# Shaping a minibinder against the quinol monooxygenase YgiN

A helical phenylalanine is the landmark of this site on YgiN, a quinol monooxygenase from the Rhizobium/Agrobacterium group. Hydrophobic and charged residues lie around it, on helices, loops and a strand.

The target sequence is: MIEAIFAFRAKPGKEDQLREATLAIVEPTRSEEGCIQFVVLEDTDAPGTFFIRETWRDQAALDAHFAQPYLQELVEIHKQILAEPLKQHTLKVYA

The starting minibinder, 84 residues long, is: SMTEREKIEELIRLVRKALESGDDKEELAEDIRRAIEDLRDDGILAEYARYFAGRFSFQAKNTGKLNDDDLREFLETLEEQLKQ

Co-folded model of the target and the binder:
Amino acid sequence: MIEAIFAFRAKPGKEDQLREATLAIVEPTRSEEGCIQFVVLEDTDAPGTFFIRETWRDQAALDAHFAQPYLQELVEIHKQILAEPLKQHTLKVYA
Amino acid sequence: SMTEREKIEELIRLVRKALESGDDKEELAEDIRRAIEDLRDDGILAEYARYFAGRFSFQAKNTGKLNDDDLREFLETLEEQLKQ
Repeated sequence: MIEAIFAFRAKPGKEDQLREATLAIVEPTRSEEGCIQFVVLEDTDAPGTFFIRETWRDQAALDAHFAQPYLQELVEIHKQILAEPLKQHTLKVYA
Repeated sequence: SMTEREKIEELIRLVRKALESGDDKEELAEDIRRAIEDLRDDGILAEYARYFAGRFSFQAKNTGKLNDDDLREFLETLEEQLKQ
């Protein structure tokens, strides 16, 4: 199992665009065979700051996810509207 | 220890090798992934590179080839980063 949190934040004025682009990949991502969990979260105290909690069966499943055309499209959007580079946390689950 | 510029130059070397070589694409994809994992994780290049690492590993495993257009796109991204 691969457990990860992706953290990212919009440039000022781009919060709605980032939210819409991020939500657009939820249904296709959850339909991928190796996707166990895919949850989009936004910080209530900092609109435009997002986290995605992801669980994948294995590295091959995550690799297949990164090969999806809609992920390549999202990365192009990130280059234009993220305030800082996206941060990936790969995690161990204790509880 | 390698500087970030040196890490990007190593990635360029690996990507060019992949474009020139017809053999052992799975080993090349793994070498590229390891070099990407050595990048600082606070840069936009590292984010973009992670998507390519997954794409190349998927391609090598499932087709036995790395996609030349993806390799050229990644190469352009790396070379543009060196100009900054």

All structures here are computed, and every effect on binding is inferred from how those modelled interfaces rate, not from measurement. Each mutant is built on the best design so far, called the reference, and compared with it.

At the start, binder helix 3 lays Tyr48 against target Val75 and Lys79, Tyr51 against target Phe66 and Val75, and Arg55 and Phe58 against target Ala67. Binder helix 2 forms salt bridges with target Asp63 and Lys87, and the loop between these helices meets target Pro85 and Leu86.

## 1. Phe52Tyr

Phe52Tyr, in binder helix 3, is predicted to be advantageous. The phenylalanine has no lasting contact with the target, and the tyrosine only grazes target Lys79. Meanwhile, binder Glu47 trades its hydrogen bonds to target His78 and the Leu86 backbone for one to the Gln88 backbone. The added hydroxyl may suit this polar rim, though the benefit could also come from the rearranged loop contacts. This mutant becomes the reference.

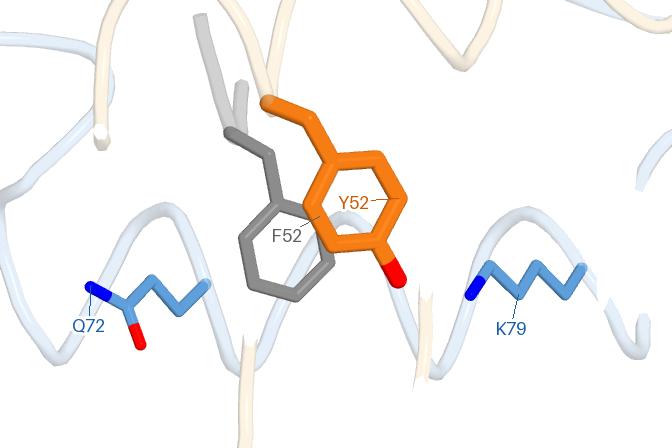
Phe52Tyr is shown near target Gln72 and Lys79, with the old side chain in gray, the new one in orange and target residues in blue. Only one of the repeated predictions is pictured each time, with dashes for its possible hydrogen bonds; a bond that most other predictions lack is treated as absent in the text.

## 2. Arg33Glu, Asp41Glu, Ile44Val and Glu73Asp

Together, Arg33Glu, Asp41Glu, Ile44Val and Glu73Asp are predicted to be severely damaging. In the reference, helix 2 pairs Arg33 with target Asp63 and joins Asp41 to target Lys87 through a backbone hydrogen bond. Loop residue Ile44 rests on target Pro85, and Glu73 in helix 4 forms a salt bridge with target Lys79.

The mutant cannot be placed reliably on the target. Reversing the charge opposite Asp63 is a plausible cause, but the four effects cannot be separated.

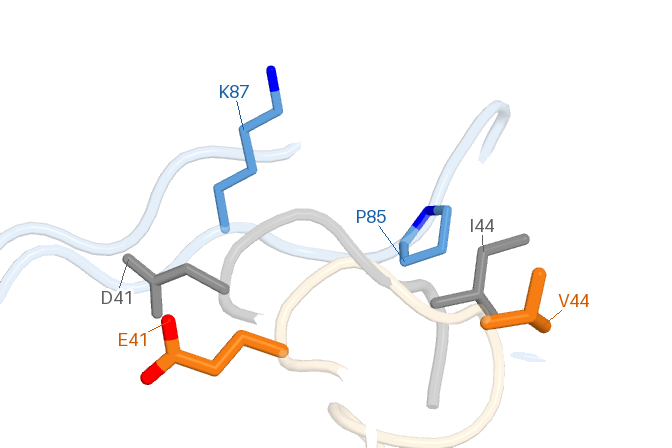
Ile44Val and Asp41Glu appear with target Pro85 and Lys87.

## 3. Ala46Arg

The loop replacement Ala46Arg is predicted to be damaging. Alanine makes no persistent contact, whereas arginine brings its positive charge close to target Lys87. Repulsion probably explains the loss in this setting, and the reference keeps alanine.

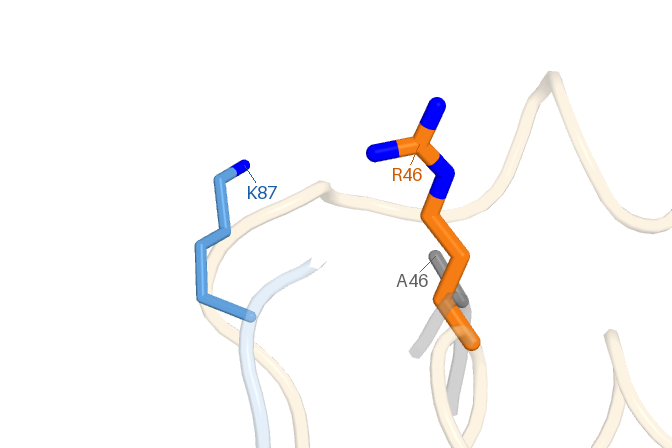
Ala46Arg is drawn beside target Lys87.

## 4. Arg55Thr

For Arg55Thr, in helix 3, the predicted effect is strongly damaging. The reference arginine leans on target Gln72, while the threonine mutant yields no trustworthy model of the complex. A short, branched side chain probably lacks the necessary reach and is also less suited to a helix. The replacement is dropped.

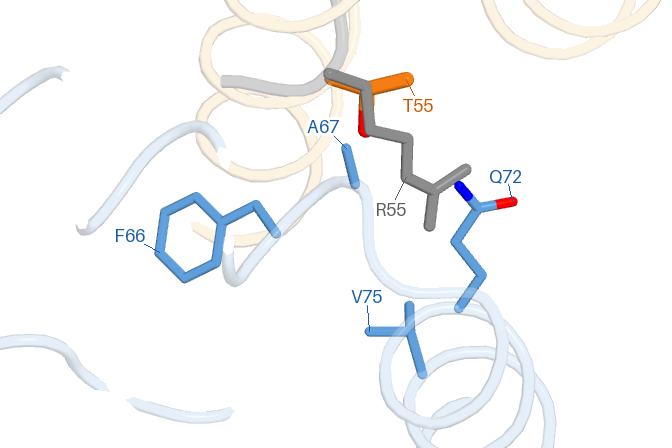
Arg55Thr is laid onto the reference pose, with target Phe66, Ala67, Gln72 and Val75.

## 5. Glu47Asp

Shortening a loop side chain with Glu47Asp is predicted to be highly damaging. Glutamate lies along target Pro85, Leu86 and Lys87 and hydrogen-bonds to the Gln88 backbone. With aspartate, the binder's position becomes uncertain. Since the charge is unchanged, the missing methylene may leave these partners out of reach in this version of the loop. The reference stands.

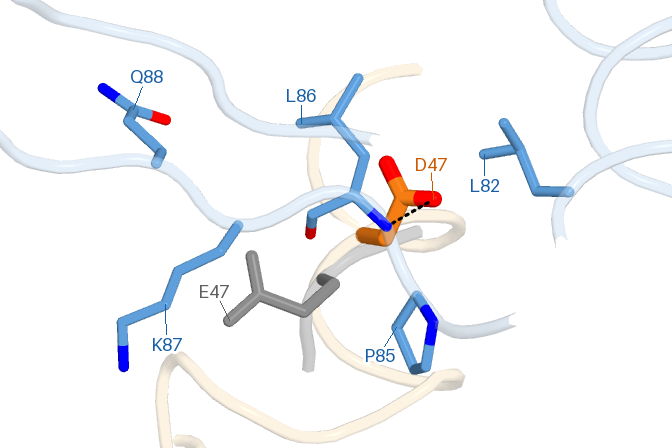
Glu47Asp is shown with target Leu82, Pro85, Leu86, Lys87 and Gln88.

## 6. Ser57Asp

Ser57Asp, in helix 3, comes out as severely damaging in the prediction. Serine only brushes target Asp63, and the mutant has no dependable binding arrangement. Putting one carboxylate next to another is the likely difficulty, so even a light contact may restrict the choice of charge. Serine stays.

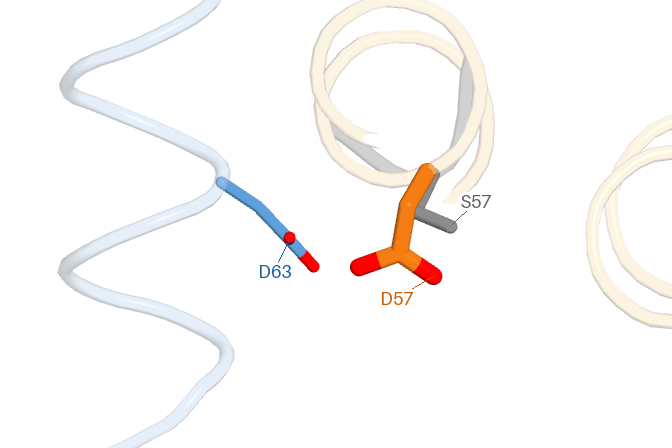
Ser57Asp is overlaid on the reference pose next to target Asp63.

## 7. Glu73Arg

The charge reversal Glu73Arg, in helix 4, is predicted to be advantageous. Glutamate forms a salt bridge with target Lys79 but also sits near the negative target Glu76. Arginine gives up both interactions and lightly touches target Gln72 and Glu76.

Elsewhere, binder Arg55 moves its packing from target Gln72 to Phe66 and gains hydrogen bonds to the backbones of Phe66 and Ala67. Binder Glu47 loses its bond to target Gln88. Either relief of repulsion or the better seating of Arg55 could account for the gain. The mutant is carried forward as the reference.

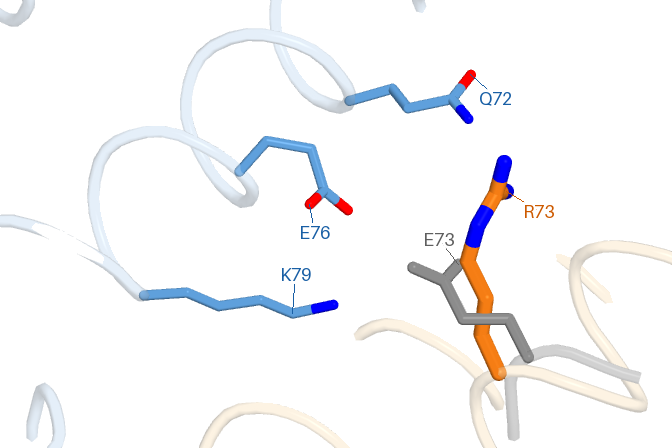
Glu73Arg appears with target Gln72, Glu76 and Lys79.

## 8. Tyr48Gln, Arg50Met, Gly54Tyr and Ser57Thr

Combining Tyr48Gln, Arg50Met, Gly54Tyr and Ser57Thr along helix 3 is predicted to be very damaging. The reference Tyr48 covers target Val75 and Lys79. The other three make only glancing contacts: Arg50 with target Phe66 and Gln88, Gly54 with target Asp63 and Phe66, and Ser57 with target Asp63.

No convincing complex emerges, and the set is discarded. Losing an aromatic contact and forcing a ring into the space of a glycine are both possible causes, though neither is tested alone.

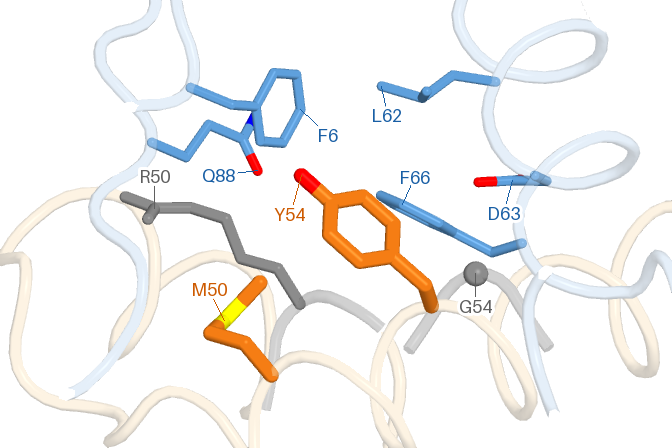
Gly54Tyr and Arg50Met are laid onto the reference pose among target Phe6, Leu62, Asp63, Phe66 and Gln88.

## 9. Gly54Lys

Gly54Lys is predicted to be severely damaging. Glycine lets helix 3 pass close to target Asp63 and Phe66 with minimal contact, and the lysine mutant cannot be positioned with confidence. Although lysine might in principle pair with Asp63, there seems to be too little room, a reading that also fits the mutant carrying tyrosine here. Glycine is retained.

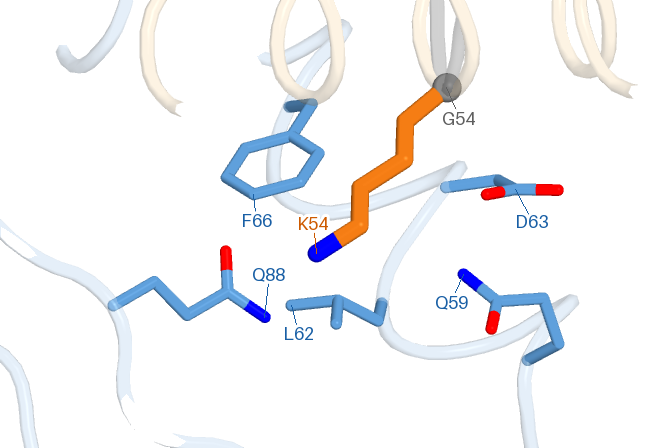
Gly54Lys is superimposed on the reference pose with target Gln59, Leu62, Asp63, Phe66 and Gln88.

## 10. Phe56Ile

The prediction for Phe56Ile, in helix 3, is strongly damaging. Phenylalanine has no stable contact with the target, yet the mutant lacks a reliable bound position. The contacts do not explain this, although altered packing within the binder is possible. The reference is unchanged.

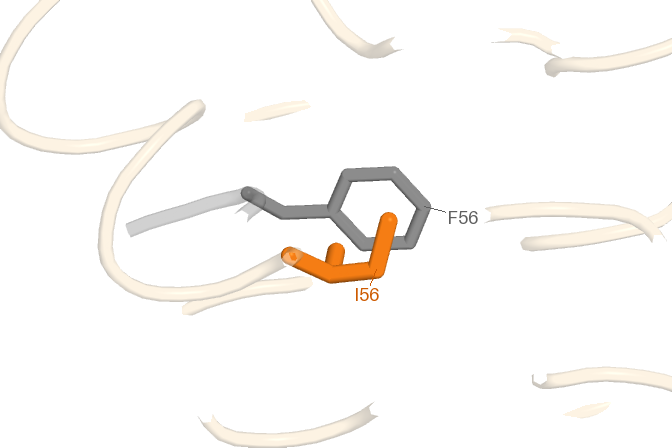
Phe56Ile is shown with no target residue close enough to be drawn.

## 11. Tyr48Phe, Arg50Pro, Arg55Glu and Phe58Ile

As a group, Tyr48Phe, Arg50Pro, Arg55Glu and Phe58Ile are predicted to be highly damaging. All four lie in helix 3, where Tyr48 meets target Val75 and Lys79 and Arg50 skims target Phe66 and Gln88. Binder Arg55 hydrogen-bonds to target Gln72 and the Phe66 and Ala67 backbones, and Phe58 covers target Asp63, Ala64 and Ala67.

The mutant gives no credible complex and is set aside. Proline may distort the helix, and glutamate cannot donate arginine's hydrogen bonds, but no single replacement can be blamed.

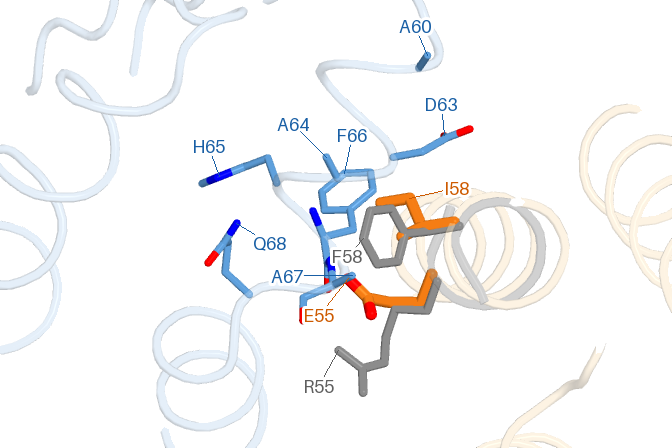
Arg55Glu and Phe58Ile are laid onto the reference pose beside target Ala60 and Asp63 through Gln68.

## 12. Arg50Met

On its own, Arg50Met in helix 3 is predicted to be advantageous. Where arginine only skims target Phe66 and Gln88, methionine settles against Gln88. A flexible, uncharged side chain may fit more snugly against this strand.

Binder Glu47 also moves from target Leu86 to Pro85, which binder Ile44 releases, and binder Arg55 loses its bond to the target Ala67 backbone. This becomes the reference. The same replacement is part of mutant 8, so a damaging set can conceal a useful member.

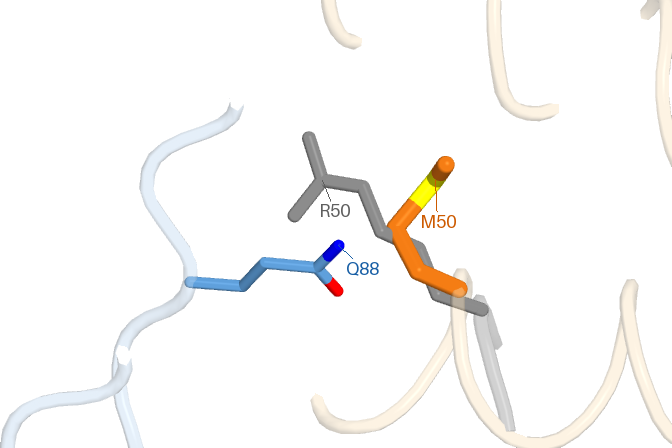
Arg50Met is drawn with target Gln88.

## 13. Ala46Arg, Glu47Asp, Phe56Ile and Arg73Glu

Made together, Ala46Arg, Glu47Asp, Phe56Ile and Arg73Glu are predicted to be advantageous. In the loop, Glu47 rests on target Pro85, whereas Asp47 lies against target Lys87, forms a salt bridge with it and hydrogen-bonds to the Gln88 backbone. In helix 4, Glu73 replaces arginine's faint contacts with a restored salt bridge to target Lys79. Binder positions 46 and 56 have no lasting target contact before or after. Binder Arg40 takes over from Arg33 at target Gln59 and Asp63, and binder Tyr48 gains a hydrogen bond to target His78.

Three of these replacements are damaging alone in earlier references, and the fourth undoes an advantageous one. The combination, now alongside Met50, may seat the binder differently enough to favor new charge pairs. No one replacement can take the credit, and all four enter the reference.

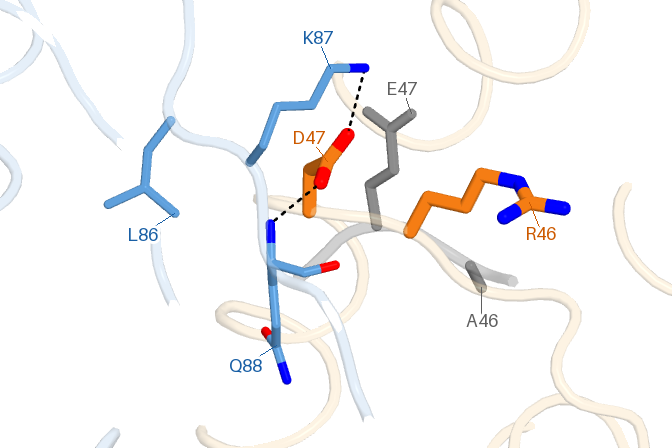
Glu47Asp and Ala46Arg are shown with target Leu86, Lys87 and Gln88, with the old binder laid onto the new pose.

## 14. Phe58Val

Phe58Val, in helix 3, is predicted to be tolerated, with essentially no change. Phenylalanine covers target Asp63, Ala64 and Ala67, and valine keeps all but Ala64. A smaller hydrophobic side chain appears sufficient for this patch. With no clear gain, the reference keeps phenylalanine.

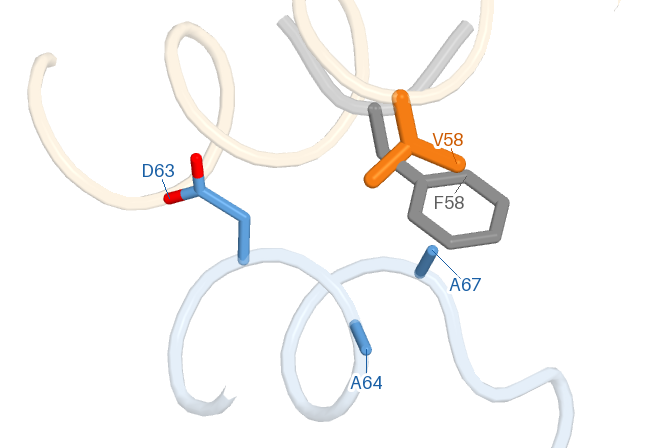
Phe58Val appears against target Asp63, Ala64 and Ala67.

## 15. Arg55Thr

In the current reference, Arg55Thr is predicted to be severely damaging. Arginine stretches across target Phe66, Ala67 and Gln72, hydrogen-bonding to the Phe66 backbone and to Gln72. Threonine keeps the backbone bond and the Ala67 contact, but loses the packing against Phe66 and both interactions with Gln72. One hydrogen bond apparently cannot substitute for arginine's reach, and the mutant is not kept.

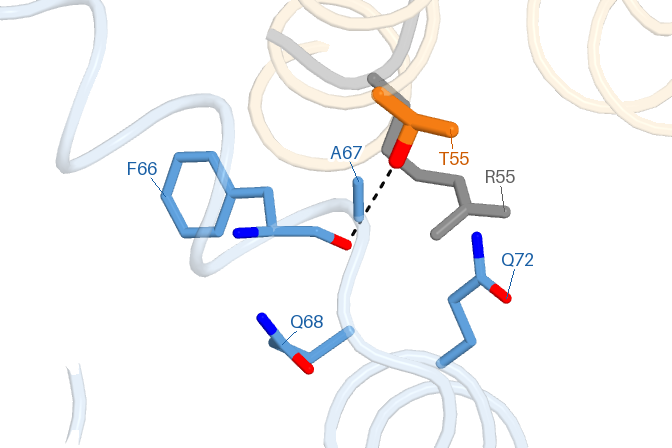
Arg55Thr is shown with target Phe66, Ala67, Gln68 and Gln72.

## 16. Arg55Val

Arg55Val has a strongly damaging predicted effect. Of arginine's contacts, valine retains only the packing against target Phe66, and its side chain cannot form hydrogen bonds. Binder Tyr51 picks up a bond to the target Phe66 backbone, while binder Tyr48 loses its bond to target His78. The result suggests again that this position needs a long hydrogen-bond donor, and arginine stays.

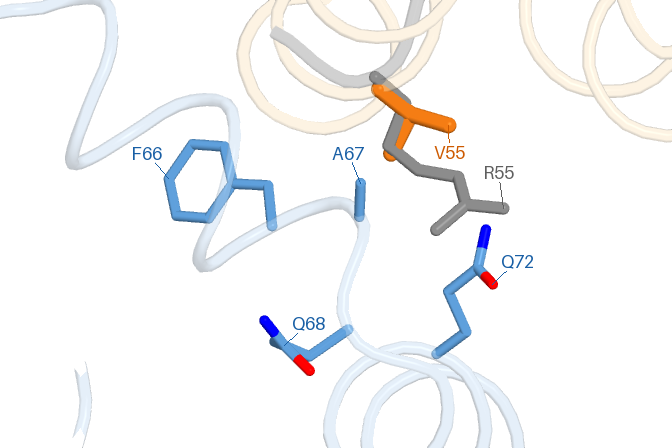
Arg55Val is drawn with target Phe66, Ala67, Gln68 and Gln72.

## The best design

Mutant 13 is the best overall, with this sequence: SMTEREKIEELIRLVRKALESGDDKEELAEDIRRAIEDLRDDGILRDYAMYYAGRISFQAKNTGKLNDDDLREFLETLEEQLKQ

It differs from the start by Ala46Arg, Glu47Asp, Arg50Met, Phe52Tyr and Phe56Ile, with position 73 back at glutamate. Its interface is modelled with confidence, and its predicted binding is far better than that of the starting design.

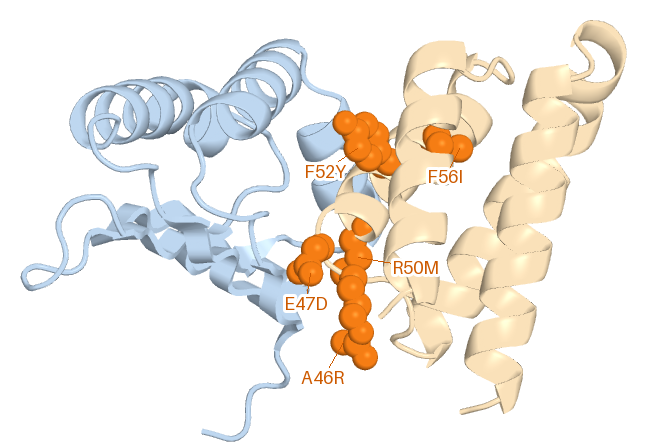
The final complex has the target in pale blue, the binder in pale orange and the side chains that differ from the start as orange spheres.

## What the target wants from a binder

The predictions favor a helix that presents aromatic side chains to the target's hydrophobic surface. Binder Tyr51 covers target Phe66, Leu71 and Val75, while binder Tyr48 covers target Val75, Pro85 and Leu86 and hydrogen-bonds to His78. The clearest preference is for arginine at binder position 55, long enough to span target Phe66, Ala67 and Gln72. Methionine suits position 50 against target Gln88, position 58 accepts phenylalanine or valine, and tyrosine is preferred to phenylalanine at 52.

Around this core, the favored design pairs binder Arg40 with target Asp63, binder Asp47 with target Lys87, and binder Glu73 with target Lys79.

On the binder, the predictions argue against short, branched side chains at 55, bulky ones at 54 and a negative charge at 57. Preferences at 46, 47, 56 and 73 change with the surrounding sequence, so those positions are best judged in combination.